# A nanobody against deoxyribose-phosphate aldolase

The starting design is a 118-residue nanobody modelled against a helical patch of deoxyribose-phosphate aldolase from Chloroflexota. All structures and binding effects described here are predictions, not measurements.

Target sequence: MPANCGALVQPVARYLDSALHKPEATPEDVRKLCAEALQWNIAGVYTNPVYLPLVADLLKNSTITVGSIAGFPLGGFLTKTKVFEAITYIEMGASEIDMVLSVGQLKAGEYQAVLDDITAVADAVHSKGKIIKVILETSLLTRDEKIIACLLAQAGKADFVKTSTGFSSAGATVEDVDLMRRVVGTTMKVKASAGIHTLEKTLALIHAGADRLGTSKAALISADAEKLKVGIDG

Starting nanobody: QVQLVESGGGLVQPGGSLRLSCAASGFHFSLSSMNWYRQVPGQGLEWVTSINVFLDIKYADSVKGRFTVSRDNPKSTVSLQMNSLKPEDTGVYYCMAINILNPGVEHWGQGTQVTVSS

Co-folded model of the target and the binder:
Amino acid sequence: MPANCGALVQPVARYLDSALHKPEATPEDVRKLCAEALQWNIAGVYTNPVYLPLVADLLKNSTITVGSIAGFPLGGFLTKTKVFEAITYIEMGASEIDMVLSVGQLKAGEYQAVLDDITAVADAVHSKGKIIKVILETSLLTRDEKIIACLLAQAGKADFVKTSTGFSSAGATVEDVDLMRRVVGTTMKVKASAGIHTLEKTLALIHAGADRLGTSKAALISADAEKLKVGIDG
Amino acid sequence: QVQLVESGGGLVQPGGSLRLSCAASGFHFSLSSMNWYRQVPGQGLEWVTSINVFLDIKYADSVKGRFTVSRDNPKSTVSLQMNSLKPEDTGVYYCMAINILNPGVEHWGQGTQVTVSS
């Protein structure tokens, strides 16, 4: 284990975004997710956007971030549509937007198109004083493509690079988070997502450089962290 | 406007060392491959080294083991540490950038003079 595992700058729960993007998710599932987020003071909540008014209402008196998505999960959508999604969901209460880059155009070497897409969405989100994250979908990328995607997100002035949608064959790895941190340095934050089910993996990804983690197991991880007294006292 | 400004050249005795720096502005530095070239008296322009966006480094055979290139993306600089300098290393050293967004366009600095003389 990393020597600084128990000396985090914030409680483990404050690193976690609790996510529920299953197509079959119901309002009752969303209420349960928000209740758990309130119980553990989770950093943020992400649901299917039709539930944004519900989530915003349930969390309105808390410090929990309401997040949403654009061009999710496939990425190969029109830039103007991603912009419209981002602004619409911000107007519905989201303060952080996780967009998916155009993976196919990246693989085709159409780097200006990928940069223009990121820049347009980032400009729109920033015009509202909000935060944008760019999902790379690392399981679909070679190492060099991960590097280029990070550099394009940086050039496009995104606030975070993020590993995964949760809809691909694999999720976050320590290797990918370490690479993304090294590429973006201190100019951007890193979010790890998908396949994060345990406190042990959570801590490993934080040590590798993740500032935020997306998981469907935020309550379990938070409970385990409290049981084992990991993080800042409290 | 794209600008590349080399510095760190000078007069040095054989076996000495110099560190060249290239400060870049006006473009996406991290998305550019960075290159060093030199103009040796009586010869054409010679490629010396490159460091690409993936941090892959290549050296001309004549400088391998003596020269080290590095880049600092936050500061938009590329550096060339030159050790064990020889009289044949004398020349004007140029920094050159190719942005992956527009790979047909080369951006060149003004050059810095390196003189290795006993």

Residues are numbered sequentially along each chain, not by an antibody scheme. In CDR1, His28 rests on the target's Ala155, and Leu31 on its Leu151 and Leu152. In CDR2, Phe54 lies against the target's Asp144, Ile147 and Ile148. In CDR3, Ile100 and Leu101 meet the target's Tyr111, with Leu101 also reaching its Gln112. Each trial mutates the nanobody and is compared with the running best, initially this design.

1. What does valine in place of Leu31 do? It is expected to hurt badly. Leucine sits against the target's Leu151 and Leu152, whereas the variant has no reliable pose. Valine is also hydrophobic, but may be too short to reach them.

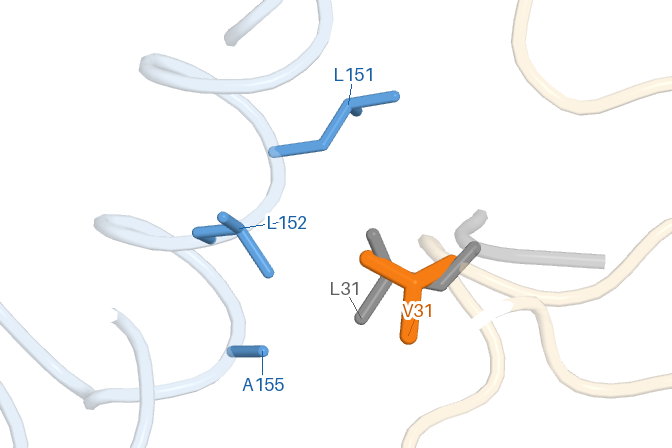
Valine in place of Leu31 near the target's Leu151, Leu152 and Ala155, with the old side chain gray, the new one orange and target residues blue. The close-ups each come from a single predicted structure, whose polar contacts are dashed; only those that persist from model to model count as bonds in the text.

2. How does glycine in place of Ser30 fare? It scores about level, so serine stays. This CDR1 serine only grazes the target's Leu151 and Gln154, and glycine still brushes Leu151. The hydroxyl apparently contributes little.

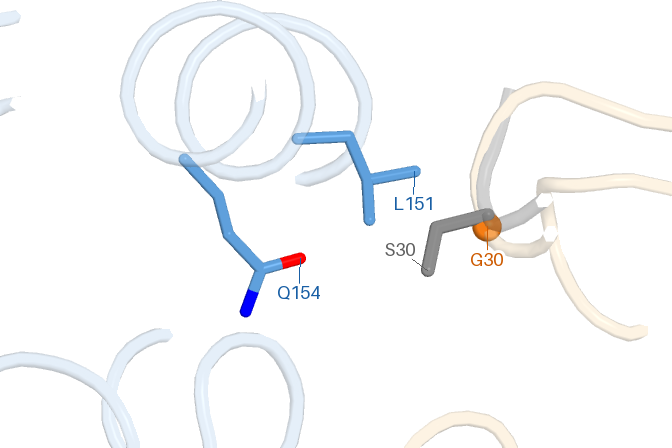
Glycine in place of Ser30, beside the target's Leu151 and Gln154.

3. What about phenylalanine in place of Val53, with tryptophan in place of Ile100? The calculation strongly disfavors the pair. Val53, in CDR2, skims the target's Ile147, Ile148 and Leu151, while Ile100 leans on its Tyr111. The variant cannot be placed with confidence. The bulky rings may crowd the interface, though neither can be blamed individually.

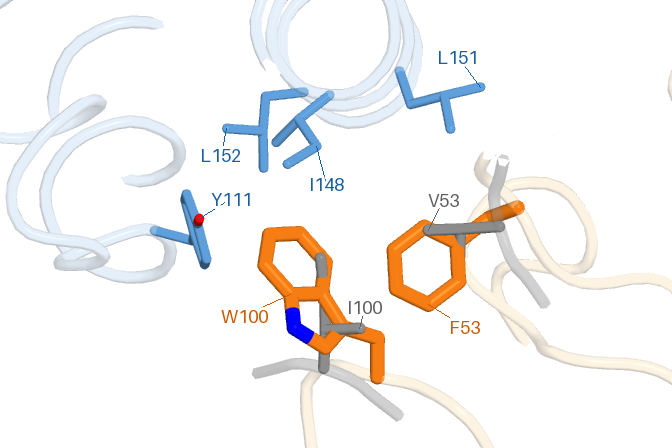
Phenylalanine at 53 and tryptophan at 100, with the target's Tyr111, Ile148, Leu151 and Leu152.

4. What happens with aspartate in place of Phe54? The variant is predicted to bind more weakly. Aspartate keeps contact with the target's Asp144 and Ile147 but loses Ile148, and brings a negative charge close to that of Asp144. Lost hydrophobic contact and repulsion probably both count.

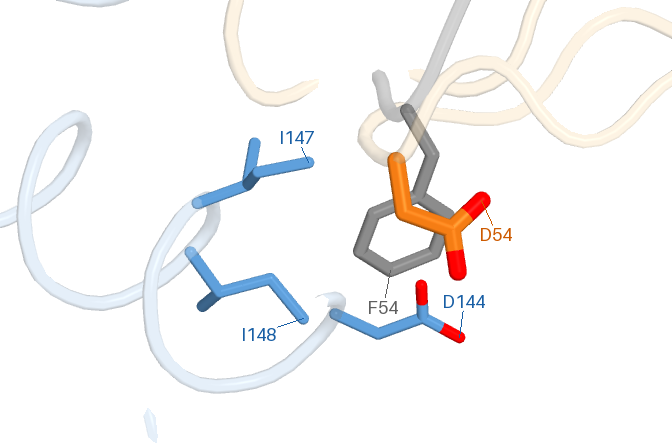
Aspartate in place of Phe54, near the target's Asp144, Ile147 and Ile148.

5. How does isoleucine in place of Leu101 compare? It scores above the start and becomes the running best. Leucine meets the target's Tyr111 and Gln112, while isoleucine in this model rests only on Gln112. The contacts do not explain the gain, though branching nearer the backbone might suit the loop.

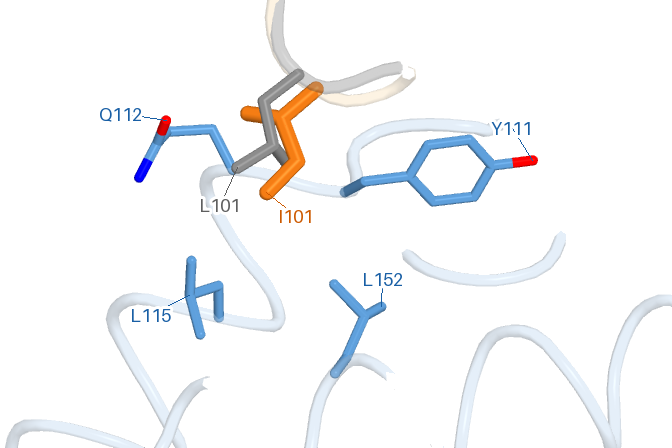
Isoleucine in place of Leu101, with the target's Tyr111, Gln112, Leu115 and Leu152.

6. What follows from valine in place of Leu31, with lysine in place of Ile101? The variant scores far below the running best. Leu31's fit against the target's Leu151 and Leu152, and Ile101's against its Gln112, give way to an uncertain pose. Valine alone has that effect in trial 1, so this says little about lysine.

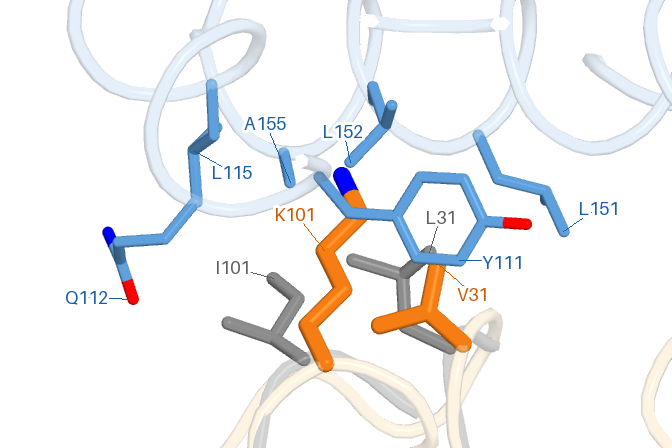
Valine at 31 and lysine at 101, laid onto the earlier pose near the target's Tyr111, Gln112, Leu115, Leu151, Leu152 and Ala155.

7. What does asparagine in place of Ser30 do? It is expected to help, and joins the running best. Where serine only brushes the target's Leu151 and Gln154, asparagine forms a hydrogen bond to Gln154. Its longer reach and amide group plausibly supply a link that both serine and glycine lack.

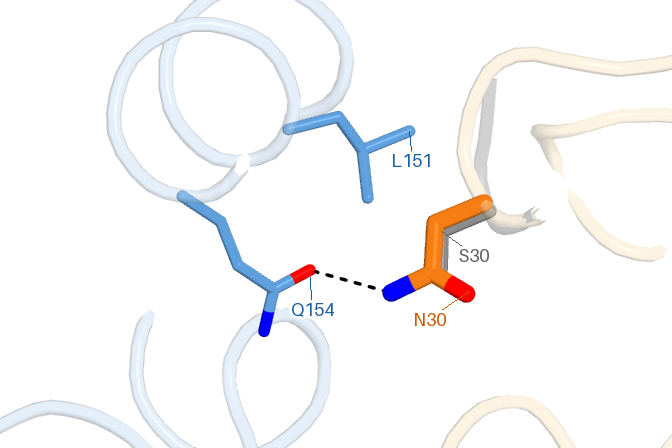
Asparagine in place of Ser30, beside the target's Leu151 and Gln154.

8. What about threonine in place of Val53? The variant is predicted to bind much more weakly. Both side chains touch the target's Ile147 and Leu151 only lightly, so the contacts do not account for the drop. Threonine trades a methyl for a hydroxyl, which may be unwelcome in these hydrophobic surroundings.

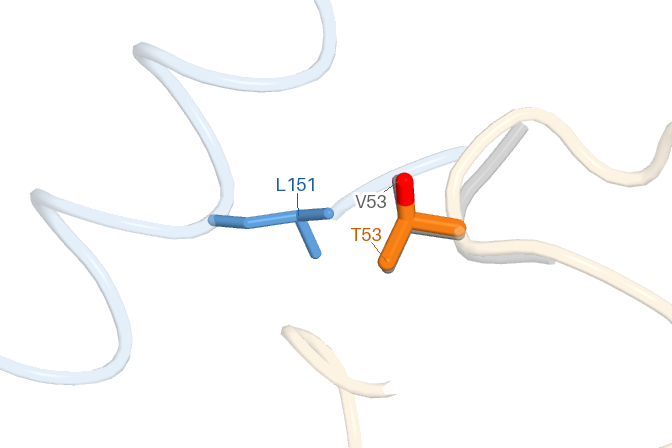
Threonine in place of Val53, near the target's Leu151.

9. How does proline in place of Phe54 fare? The calculation disfavors it. Like aspartate, proline holds on to the target's Asp144 and Ile147 but loses Ile148. Since proline is uncharged, the shared result suggests that phenylalanine's reach matters, although proline may also strain the loop.

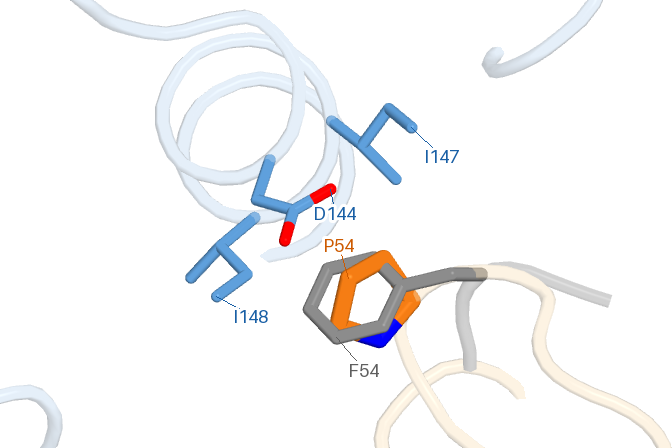
Proline in place of Phe54, with the target's Asp144, Ile147 and Ile148.

10. What comes of threonine in place of Ile57, with proline in place of Asn99? The pair is favored by the calculation, and both enter the running best. Neither CDR2's position 57 nor CDR3's position 99 keeps steady contact with the target, before or after. Proline could stiffen CDR3, but that is conjecture, and the two effects cannot be separated.

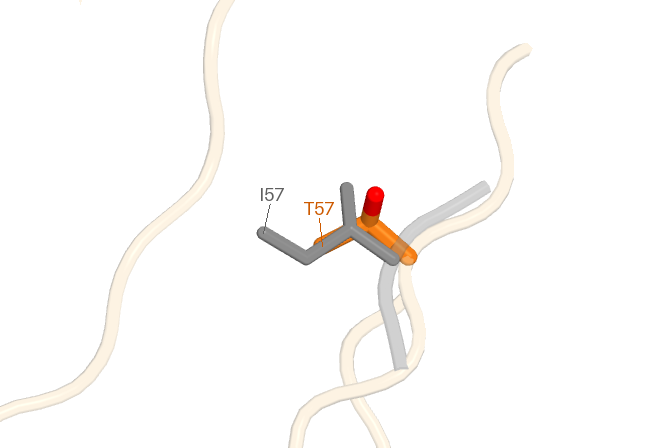
Threonine in place of Ile57, with no target residue close enough to draw.

11. What happens with tryptophan in place of Leu31? The variant scores far below the running best. Leucine nestles against the target's Leu151 and Leu152, but with tryptophan no dependable pose emerges. Taken with valine, this suggests a site that tolerates neither a smaller side chain nor a much larger one.

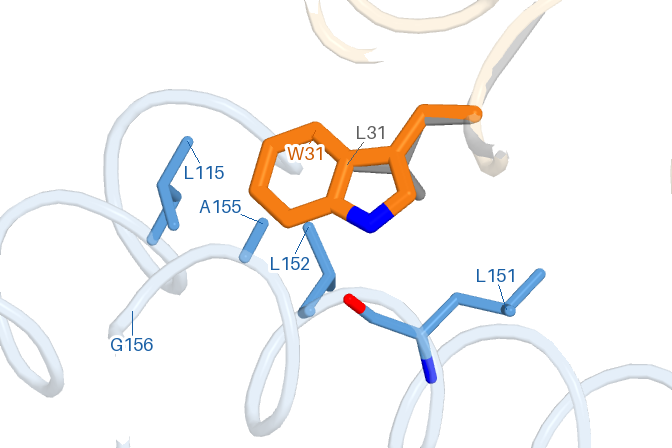
Tryptophan in place of Leu31, laid onto the earlier pose near the target's Leu115, Leu151, Leu152, Ala155 and Gly156.

12. What about phenylalanine in place of His28, with valine in place of Ile101? Together they are expected to hurt. Phenylalanine keeps histidine's contact with the target's Ala155 and adds Gln154. Valine meets the target's Tyr111 and Gln112, as Ile101 does in the running best by this stage. No lost contact explains the decline, and either mutation could be responsible.

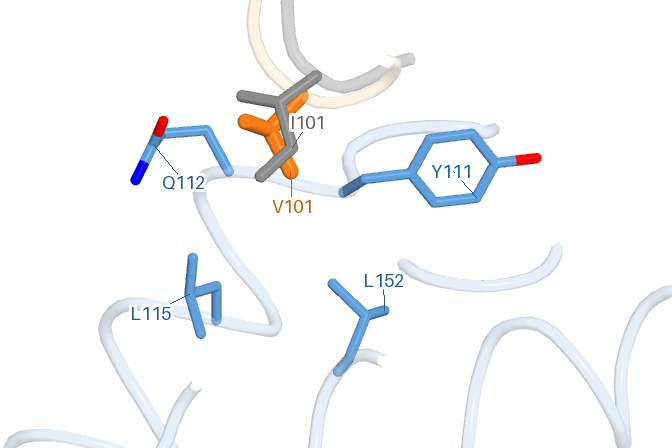
Valine in place of Ile101, with the target's Tyr111, Gln112, Leu115 and Leu152.

13. How does lysine in place of Ile98 compare? Predicted binding is essentially unchanged, and isoleucine stays. Neither residue at this CDR3 position has lasting contact with the target, which probably explains why swapping a hydrophobic side chain for a charged one matters so little.

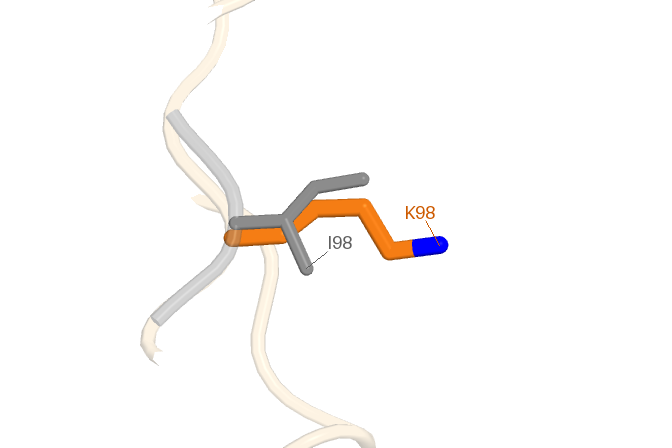
Lysine in place of Ile98, with no target residue near enough to show.

14. What does lysine in place of Ile98 do alongside arginine in place of Gly104? The pair scores about the same as the running best and is not kept. Both CDR3 positions lack steady target contact before and after, so the added positive charges seem to find no partner.

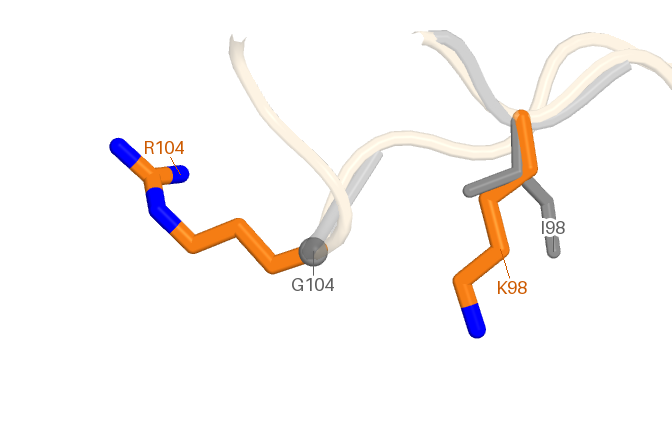
Lysine at 98 and arginine at 104, with no target residue close enough to draw.

15. What about threonine in place of Ser33? The calculation shows no real preference, so serine remains. Neither side chain at this CDR1 position consistently engages the target, and the extra methyl appears to have nothing there to press against.

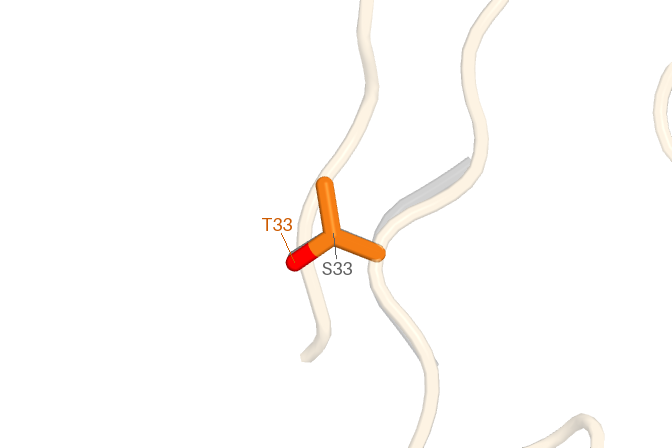
Threonine in place of Ser33, with no target residue near enough to show.

16. How does methionine in place of Leu31 fare? The variant is predicted to bind more weakly. Methionine keeps the target's Leu151 and Leu152 and adds Ala155, but elsewhere the nanobody's Ile100 loses its contact with the target's Ile148. The longer, flexible chain may shift how the nanobody sits, so a contact gained locally need not improve the whole.

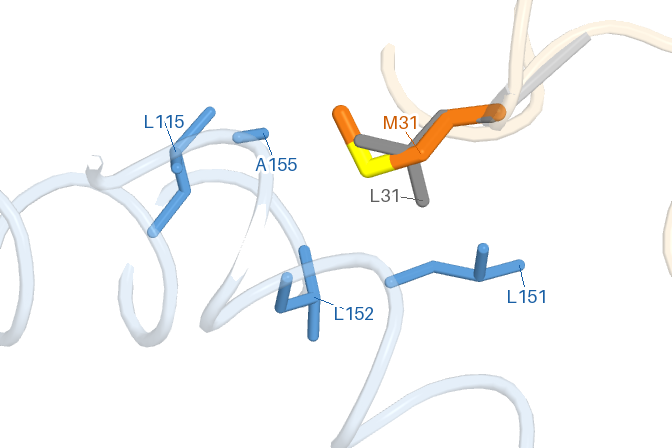
Methionine in place of Leu31, with the target's Leu115, Leu151, Leu152 and Ala155.

The overall best is the design from trial 10, which carries Asn30, Thr57, Pro99 and Ile101. It scores far above the start, and its interface is predicted with confidence.

Final nanobody: QVQLVESGGGLVQPGGSLRLSCAASGFHFNLSSMNWYRQVPGQGLEWVTSINVFLDTKYADSVKGRFTVSRDNPKSTVSLQMNSLKPEDTGVYYCMAIPIINPGVEHWGQGTQVTVSS

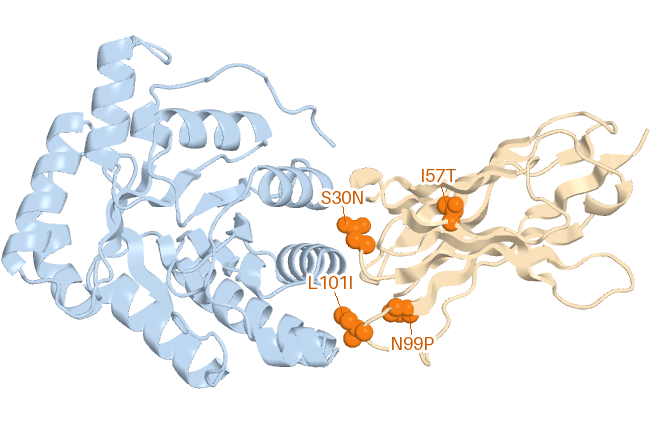
The final complex, with the target pale blue, the nanobody pale orange and side chains that differ from the start as orange spheres.

So what does this target want from a binder? The predictions favor closely fitted hydrophobic side chains on its helices, with a polar link alongside. Leucine at 31 suits the target's Leu151 and Leu152, and phenylalanine at 54 spans its Asp144, Ile147 and Ile148. Ile100 covers the target's Tyr111 and Ile148, while isoleucine at 101, preferred over leucine, meets its Tyr111 and Gln112. His28 rests on the target's Ala155, and asparagine at 30 supplies the hydrogen bond to its Gln154. Thr57 and Pro99 are favored as a pair, without steady target contact.

The predictions argue against smaller, bulkier or more flexible replacements for Leu31, and against shortening Phe54, whether to proline or to an acid beside the target's Asp144. Position 53 is best left as valine, since even similarly shaped threonine is strongly disfavored. Large aromatics at 53 and 100 together are also worth avoiding, while the mutations tried at 33, 98 and 104 offer no predicted gain.